# Reshaping a nanobody against a putative endonuclease

The binder covers a surface where a helix lies beside the edge of a small sheet, offering hydrophobic side chains, exposed backbone and a polar rim. That surface belongs to a putative endonuclease from Gammaproteobacteria, possibly a single domain of it. Nothing here was measured: every structure and binding outcome is a prediction.

Target: MTEKTAAQWSVYLIRTASNQLYCGVTTDVERRFSEHQNSKKGAKFLKGKGPLALAWSEPVGDKKTAMRLEYKIKQLSKAQKESIVNKTLQINALL

Starting nanobody: DVQLVESGGGLVQPGGSLRLSCAASESISSWFQGAWYRQGPGEQRELVAVIFRSGKTAYADSVKGRFTISRDNAKNMVYLLMSNLRPEDTAVYYCNRQTGGPWGQGTQVTVSS

The two are predicted to dock like this:
């Protein structure tokens, strides 16, 4: 792979112990999740809310698309986020 | 689609032990995570334990030190060893790769004297 290809970004949802769903974006879902679970690099919102589980993730292309989707998903209701997780709501509908 | 079958539940006295099993219809070696949840009567389903591909684990505070999650990639199994069981552990237990379903039938654990 040449350096001309933009990094592949993903959007993801993390489920907390109390069933909250946290949305983020990253180029490496497994690394970012590990940071949330195991390190100070994780999001403040997720501190102390373990155990955490990865509820859903999807590659979405470039950073701008990922950030747009993150913005839209963060505004959704809990029920709508659950619909993303169970795949009855496709994130392309949010673009 | 992945089929997940939970088993190993039953009636046990307080202080007892059970091992729950989760059989997957596909290879689990590529799974990022495997998890156990439980749901008591009239309660929301709660995450009990999770094991990651790295082998790292995490547990709900209510079960830490008493429950052990493990995975056996060769057998396509995820396990939950439950020790020192208490009445409040009574629930239907579910395994899942992802946290949004589909959910199986689960396996009933009842802790009662």
């Amino acid at each position: 792979m040449t350096e001309k290809t933009a990094a592949q970004w993903s959007v993801y949802l993390i489920r907390t112990a109390s069933n909250q769903l946290y949305c983020g974006v990253t180029t490496d879902v497994e690394r970012r999740f590990s940071e949330h679970q195991n390190s100070k690099k994780g999001a403040k919102f997720l501190k102390g809310k373990g155990p955490l589980a990865l509820a859903w993730s999807e590659p979405v292309g470039d950073k701008k698309t990922a950030m747009r989707l993150e913005y839209k998903i963060k505004q959704l209701s809990k029920a709508q986020k659950e619909s993303i997780v169970n795949k009855t709501l496709q994130i392309n509908a949010l673009l | 689609d992945v089929q997940l079958v939970e088993s190993g539940g039953g009636l046990v006295q307080p202080g007892g032990s059970l091992r729950l099993s989760c059989a997957a219809s596909e290879s689990i070696s590529s799974w990022f995570q495997g998890a156990w949840y439980r749901q008591g009567p009239g309660e929301q389903r709660e995450l009990v334990a999770v094991i990651f591909r790295s082998g790292k684990t995490a547990y709900a505070d209510s079960v830490k030190g008493r429950f052990t999650i493990s995975r056996d990639n060769a057998k396509n199994m995820v396990y939950l060893l439950m020790s020192n069981l208490r009445p409040e552990d009574t629930a239907v237990y579910y395994c899942n790769r992802q946290t949004g379903g589909p959910w199986g039938q689960g396996t009933q654990v009842t802790v009662s004297s």

Residues are numbered sequentially along each chain, without an antibody numbering scheme. Every swap was made in the binder, on the best design so far, called the parent sequence.

## Step 1: Q33F

Q33F, in CDR1, was expected to reduce affinity sharply. The glutamine had rested against target A53 and L54 and hydrogen-bonded to the L54 backbone. Phenylalanine's side chain cannot make that bond, and the variant had no reliable placement.

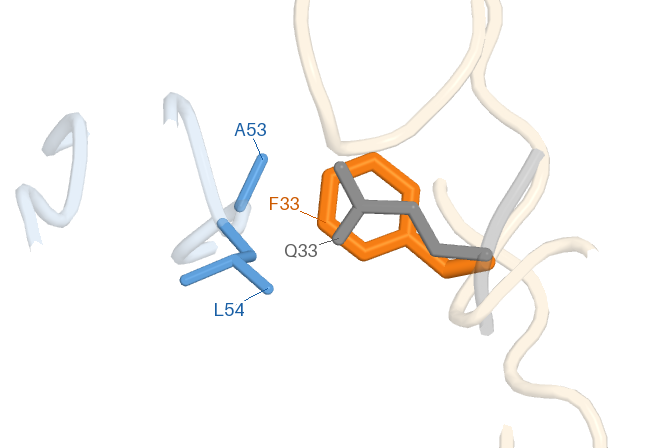
Q33F overlaid on the parent's pose near target A53 and L54, with the old side chain gray, the new one orange and target residues blue. Dashes in these pictures mark polar contacts in a single prediction; a bond that most other predictions lack is treated as absent in the text.

## Step 2: F32W

F32W, also in CDR1, scored far below the parent sequence. Phenylalanine had nestled against target E30, F33 and L54. With tryptophan the pose became uncertain, perhaps because its larger ring fitted this patch poorly.

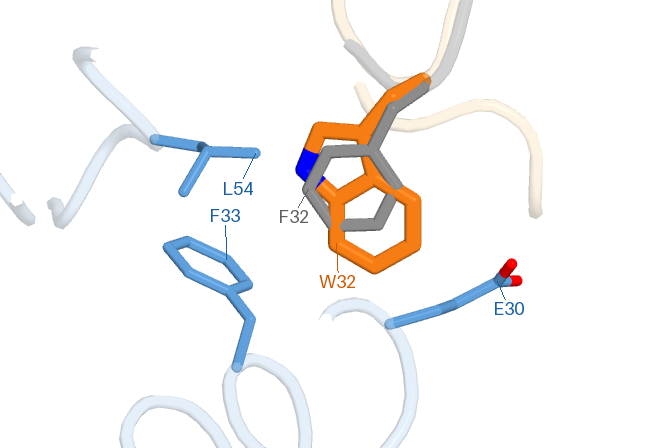
F32W beside target E30, F33 and L54.

## Step 3: T99L

The CDR3 swap T99L came out far behind in the prediction. Threonine had touched target R15 and A55 and hydrogen-bonded to R15. Leucine removed the hydroxyl and added bulk, and no dependable complex emerged.

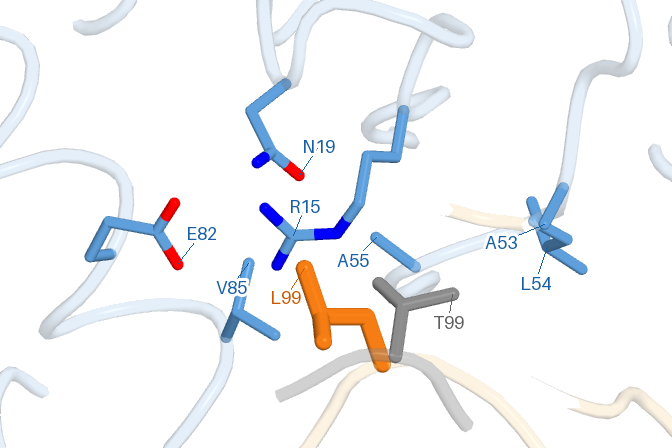
T99L overlaid on the parent's pose near target R15, L54 and A55.

## Step 4: F32I, A58Y, T99N

Together, F32I, A58Y and T99N were far inferior by the score. The pose shifted, and binder R53 lost its salt bridge to target E30. Isoleucine kept only target L54, CDR2 position 58 traded target P51 for Q37, and asparagine stayed with target R15 but left A55. New hydrogen bonds from binder S54 and Q98 apparently did not compensate.

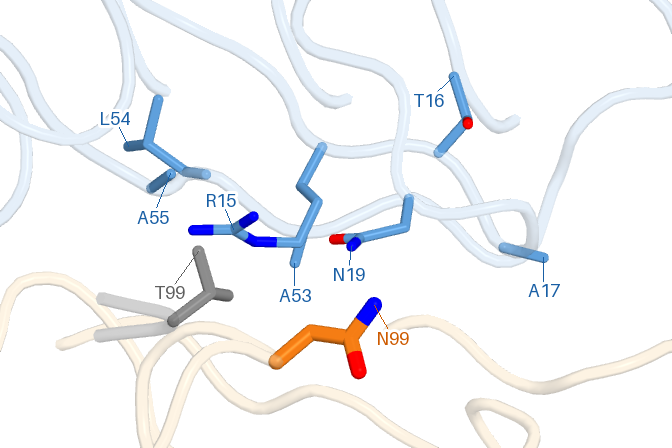
T99N near target R15, L54 and A55.

## Step 5: F32I, Q33F, A58Y

Combining F32I, Q33F and A58Y was expected to reduce affinity greatly. The original residues had touched the target's helix, sheet edge and P51 loop, but their replacements could not be placed with confidence. Q33F had already been costly alone, so this said little about its companions.

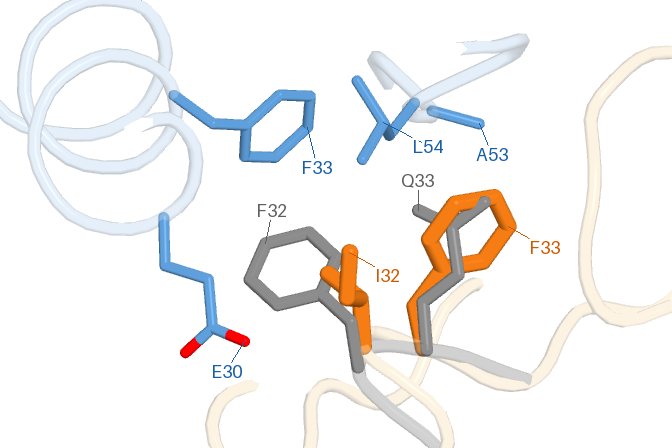
F32I and Q33F overlaid on the parent's pose near target E30, F33, A53 and L54.

## Step 6: F32I, F52L, Q98E

F32I, F52L and Q98E were expected to enhance affinity, and all three entered the parent sequence. Isoleucine held target E30 and L54 but released F33. In CDR2, leucine kept target F33 and exchanged Q37 for S34. In CDR3, glutamate settled against target L54, which glutamine had only grazed.

Binder Q44 gained a hydrogen bond to target N19, while binder T99 lost its hold on target R15 and A55. Trimming two aromatic rings may have eased the fit against the helix, though no swap was isolated.

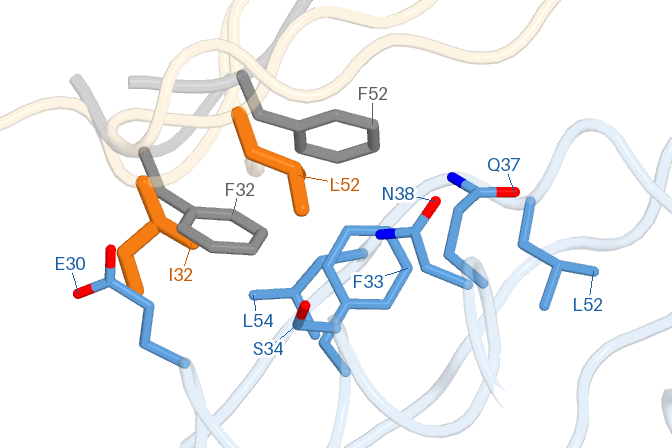
F32I and F52L near target E30, F33, S34, Q37 and L54.

## Step 7: Q33F

On the new parent sequence, Q33F scored far lower. Glutamine had still touched target A53 and L54 and bonded to the L54 backbone. Without it the docking was unresolved, suggesting that this design also relied on that bond.

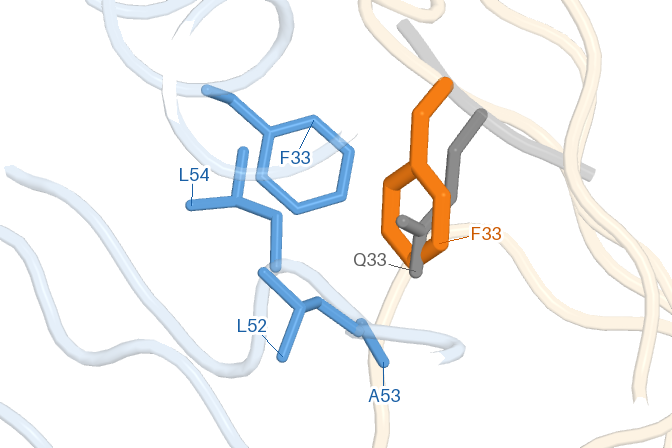
Q33F beside target F33, A53 and L54.

## Step 8: S54D, A58Y, T99N

The trio S54D, A58Y and T99N came out ahead in the prediction and was carried forward. CDR2 position 54 made no lasting target contact before or after. Alanine 58 had touched target Q37 and P51, whereas tyrosine lay against Q37 and N38 and hydrogen-bonded to N38.

Threonine 99 had merely brushed the sheet. Asparagine met target W56 and bonded to both the backbone and side chain of S57, a natural role for an amide. A58Y and T99N had both been in step 4's losing set, so their value apparently depended on the surrounding sequence.

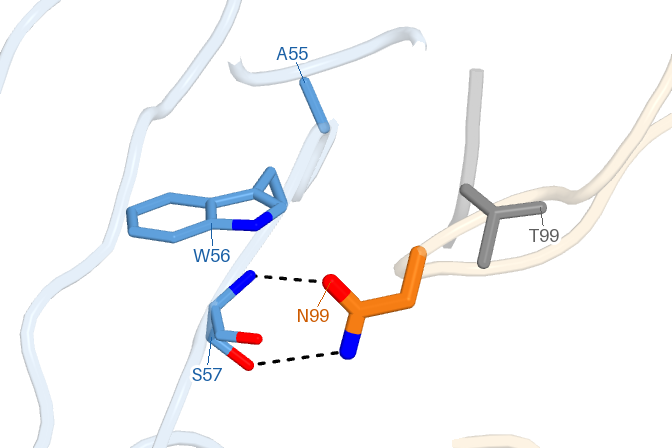
T99N beside target A55, W56 and S57.

## Step 9: I32W, L52F, Y58Q

With I32W, L52F and Y58Q, the design was far inferior by the score. Tryptophan touched the same target residues as isoleucine (E30, F33 and L54), and phenylalanine, like leucine, touched target F33. The extra bulk thus reached no new partners. Glutamine gave up tyrosine's grip on target Q37 and N38, a plausible cost despite a new salt bridge from binder D1 to target K87.

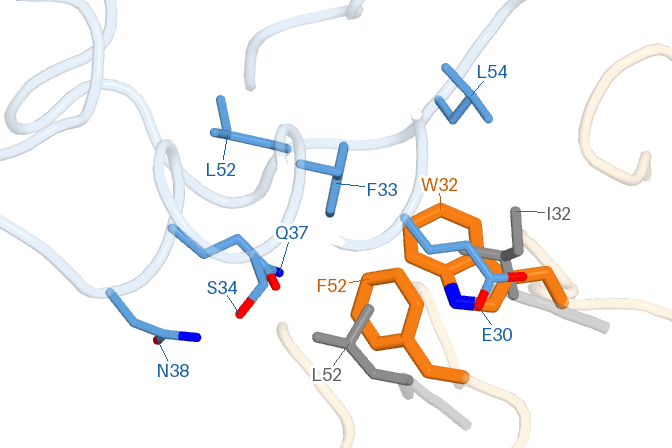
I32W and L52F near target E30, F33 and L54.

## Step 10: L52F, K56S, Y58F

Three CDR2 swaps, L52F, K56S and Y58F, scored far below the parent sequence. They enlarged the residue facing target F33, shortened a lysine that skimmed target N38, and removed tyrosine's hydroxyl. No trustworthy pose remained to show which mattered.

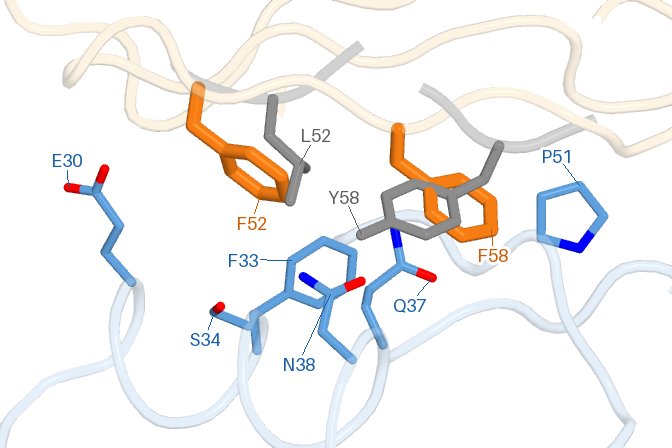
Y58F and L52F near target F33, Q37 and N38.

## Step 11: L52Y, Y59F, N99L

A steep drop in affinity was predicted for L52Y, Y59F and N99L. The binding geometry became uncertain. Position 52 had touched target F33, while 59 had scarcely reached target P51. Leucine's side chain could not replace asparagine's hydrogen bonds to target S57, which, with step 3, suggested that position 99 prefers a polar residue.

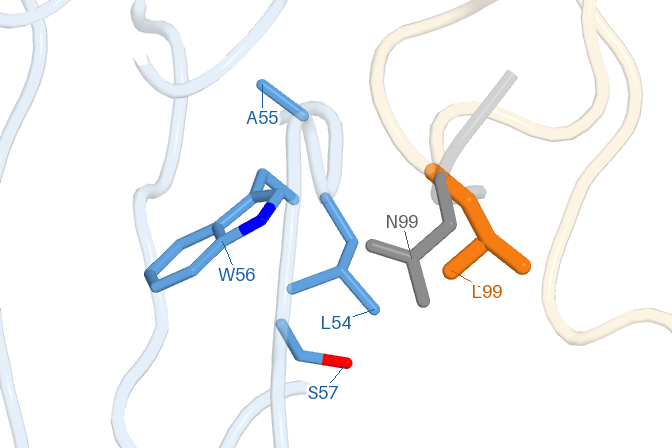
N99L beside target A55, W56 and S57.

## Step 12: I32D, Y58F, G100L

I32D, Y58F and G100L fell far behind in the prediction. Aspartate put a negative charge where isoleucine had met target F33, L54 and the acidic E30, a likely mismatch. Position 58 also lost its hydroxyl, and leucine replaced a flexible CDR3 glycine near target K87. With no settled pose, the blame could not be divided.

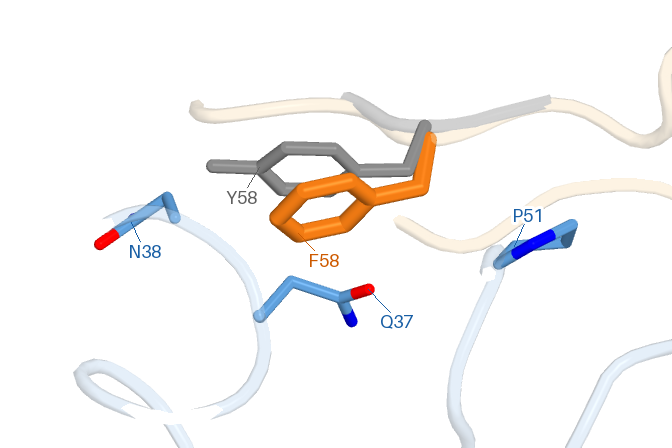
Y58F overlaid on the parent's pose near target Q37, N38 and P51.

## Step 13: Q33F, L52A, G101N

Q33F, L52A and G101N together scored far lower than the parent sequence. Glutamine's bond to the target L54 backbone was removed, and the leucine against target F33 was cut short. Glycine 101, in CDR3, had had no steady partner. The model found no convincing arrangement.

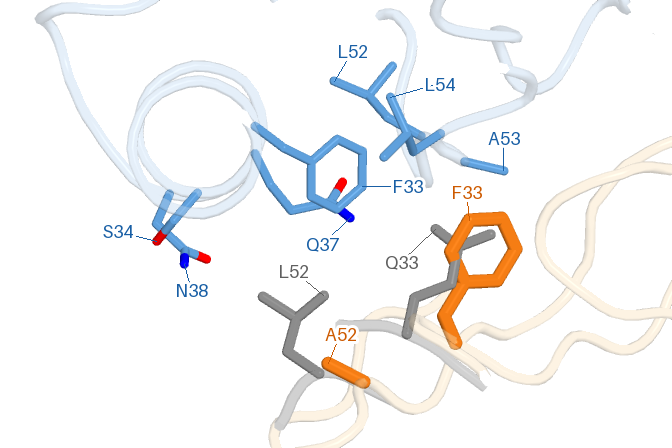
Q33F and L52A near target F33, A53 and L54.

## Step 14: Q33F

Made alone on this parent sequence, Q33F was expected to enhance affinity, and it was kept. The ring retained glutamine's contacts with target F33, A53 and L54, a hydrophobic cluster that suits it, without the hydrogen bond.

CDR3 adjusted too. Binder E98 left target L54 for A55 and formed a salt bridge with R15, and binder G100 bonded backbone to backbone with target V85. Binder N99 lost target W56 and its bond to the S57 side chain.

This parent differed from step 7's only by S54D, A58Y and T99N, which may have anchored the binder enough to spare glutamine's bond. The comparison also implicated L52A, G101N or both in step 13's loss.

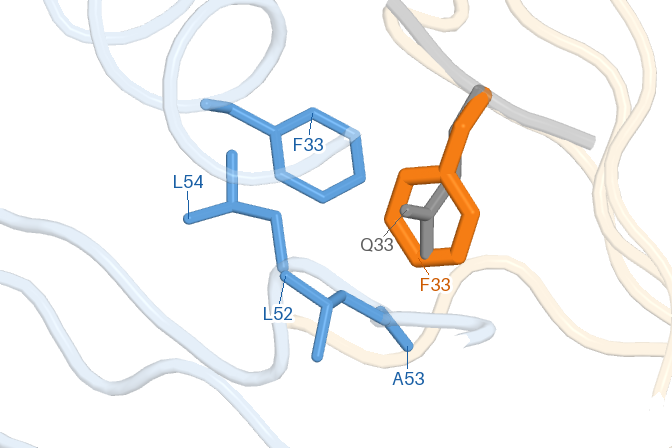
Q33F beside target F33, L52, A53 and L54.

## Step 15: Y58F

Y58F scored about level with the parent sequence, which retained tyrosine. Phenylalanine still lay against target Q37 and N38 but made no hydrogen bond. The ring therefore seemed to matter more than the hydroxyl.

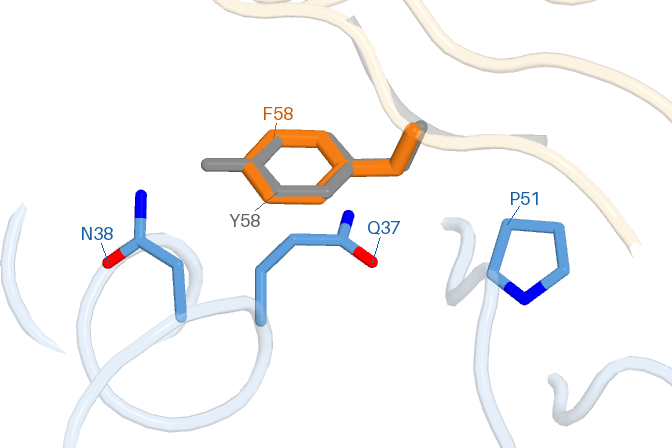
Y58F beside target Q37, N38 and P51.

## Step 16: I32D, V50I, Y59L

The set I32D, V50I and Y59L was expected to reduce affinity severely. Aspartate again replaced a hydrophobic residue near target E30, F33 and L54. In CDR2, valine had rested against target P51 and tyrosine had hardly reached it. No credible pose was found, so the charge was a suspect rather than a proven cause.

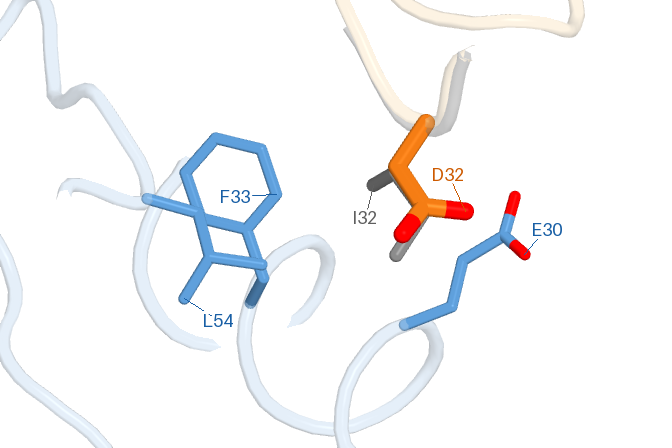
I32D overlaid on the parent's pose near target E30, F33 and L54.

## What the predictions favor

The best design came from step 14 and carried F32I, Q33F, F52L, S54D, A58Y, Q98E and T99N. It scored far above the start, with a confidently modelled interface.

Final nanobody: DVQLVESGGGLVQPGGSLRLSCAASESISSWIFGAWYRQGPGEQRELVAVILRDGKTYYADSVKGRFTISRDNAKNMVYLLMSNLRPEDTAVYYCNRENGGPWGQGTQVTVSS

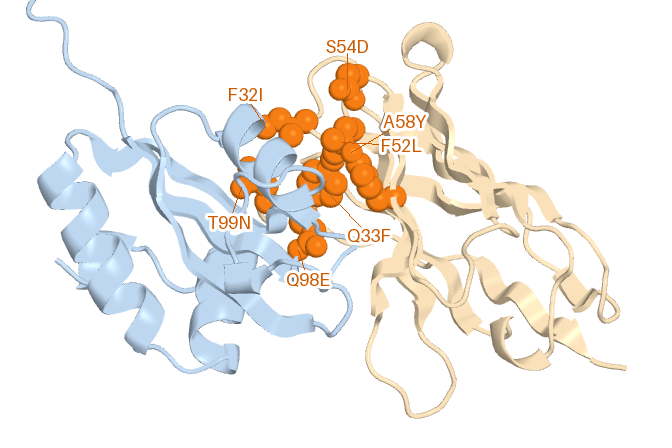
The final complex, with the target pale blue, the binder pale orange and the changed side chains as orange spheres.

The predictions favored a hydrophobic center over target F33, A53 and L54, with medium-sized aliphatic residues at binder positions 32 and 52. Phenylalanine at 33 helped only once the swaps of step 8 were present. Binder L47 and V50 covered target P51, and an aromatic ring at 58 suited target Q37 and N38.

Around this center, they favored complementary charges: binder R53 against target E30, and binder E98 against target R15. Binder N99 and G100 fastened CDR3 through hydrogen bonds involving the backbone, with target A55, S57, V85 and K87.

The clearest swaps to avoid were tryptophan at 32 and leucine at 99, each costly alone. Aspartate at 32, and alanine or a restored aromatic ring at 52, appeared only in losing combinations, so the case against them is less certain.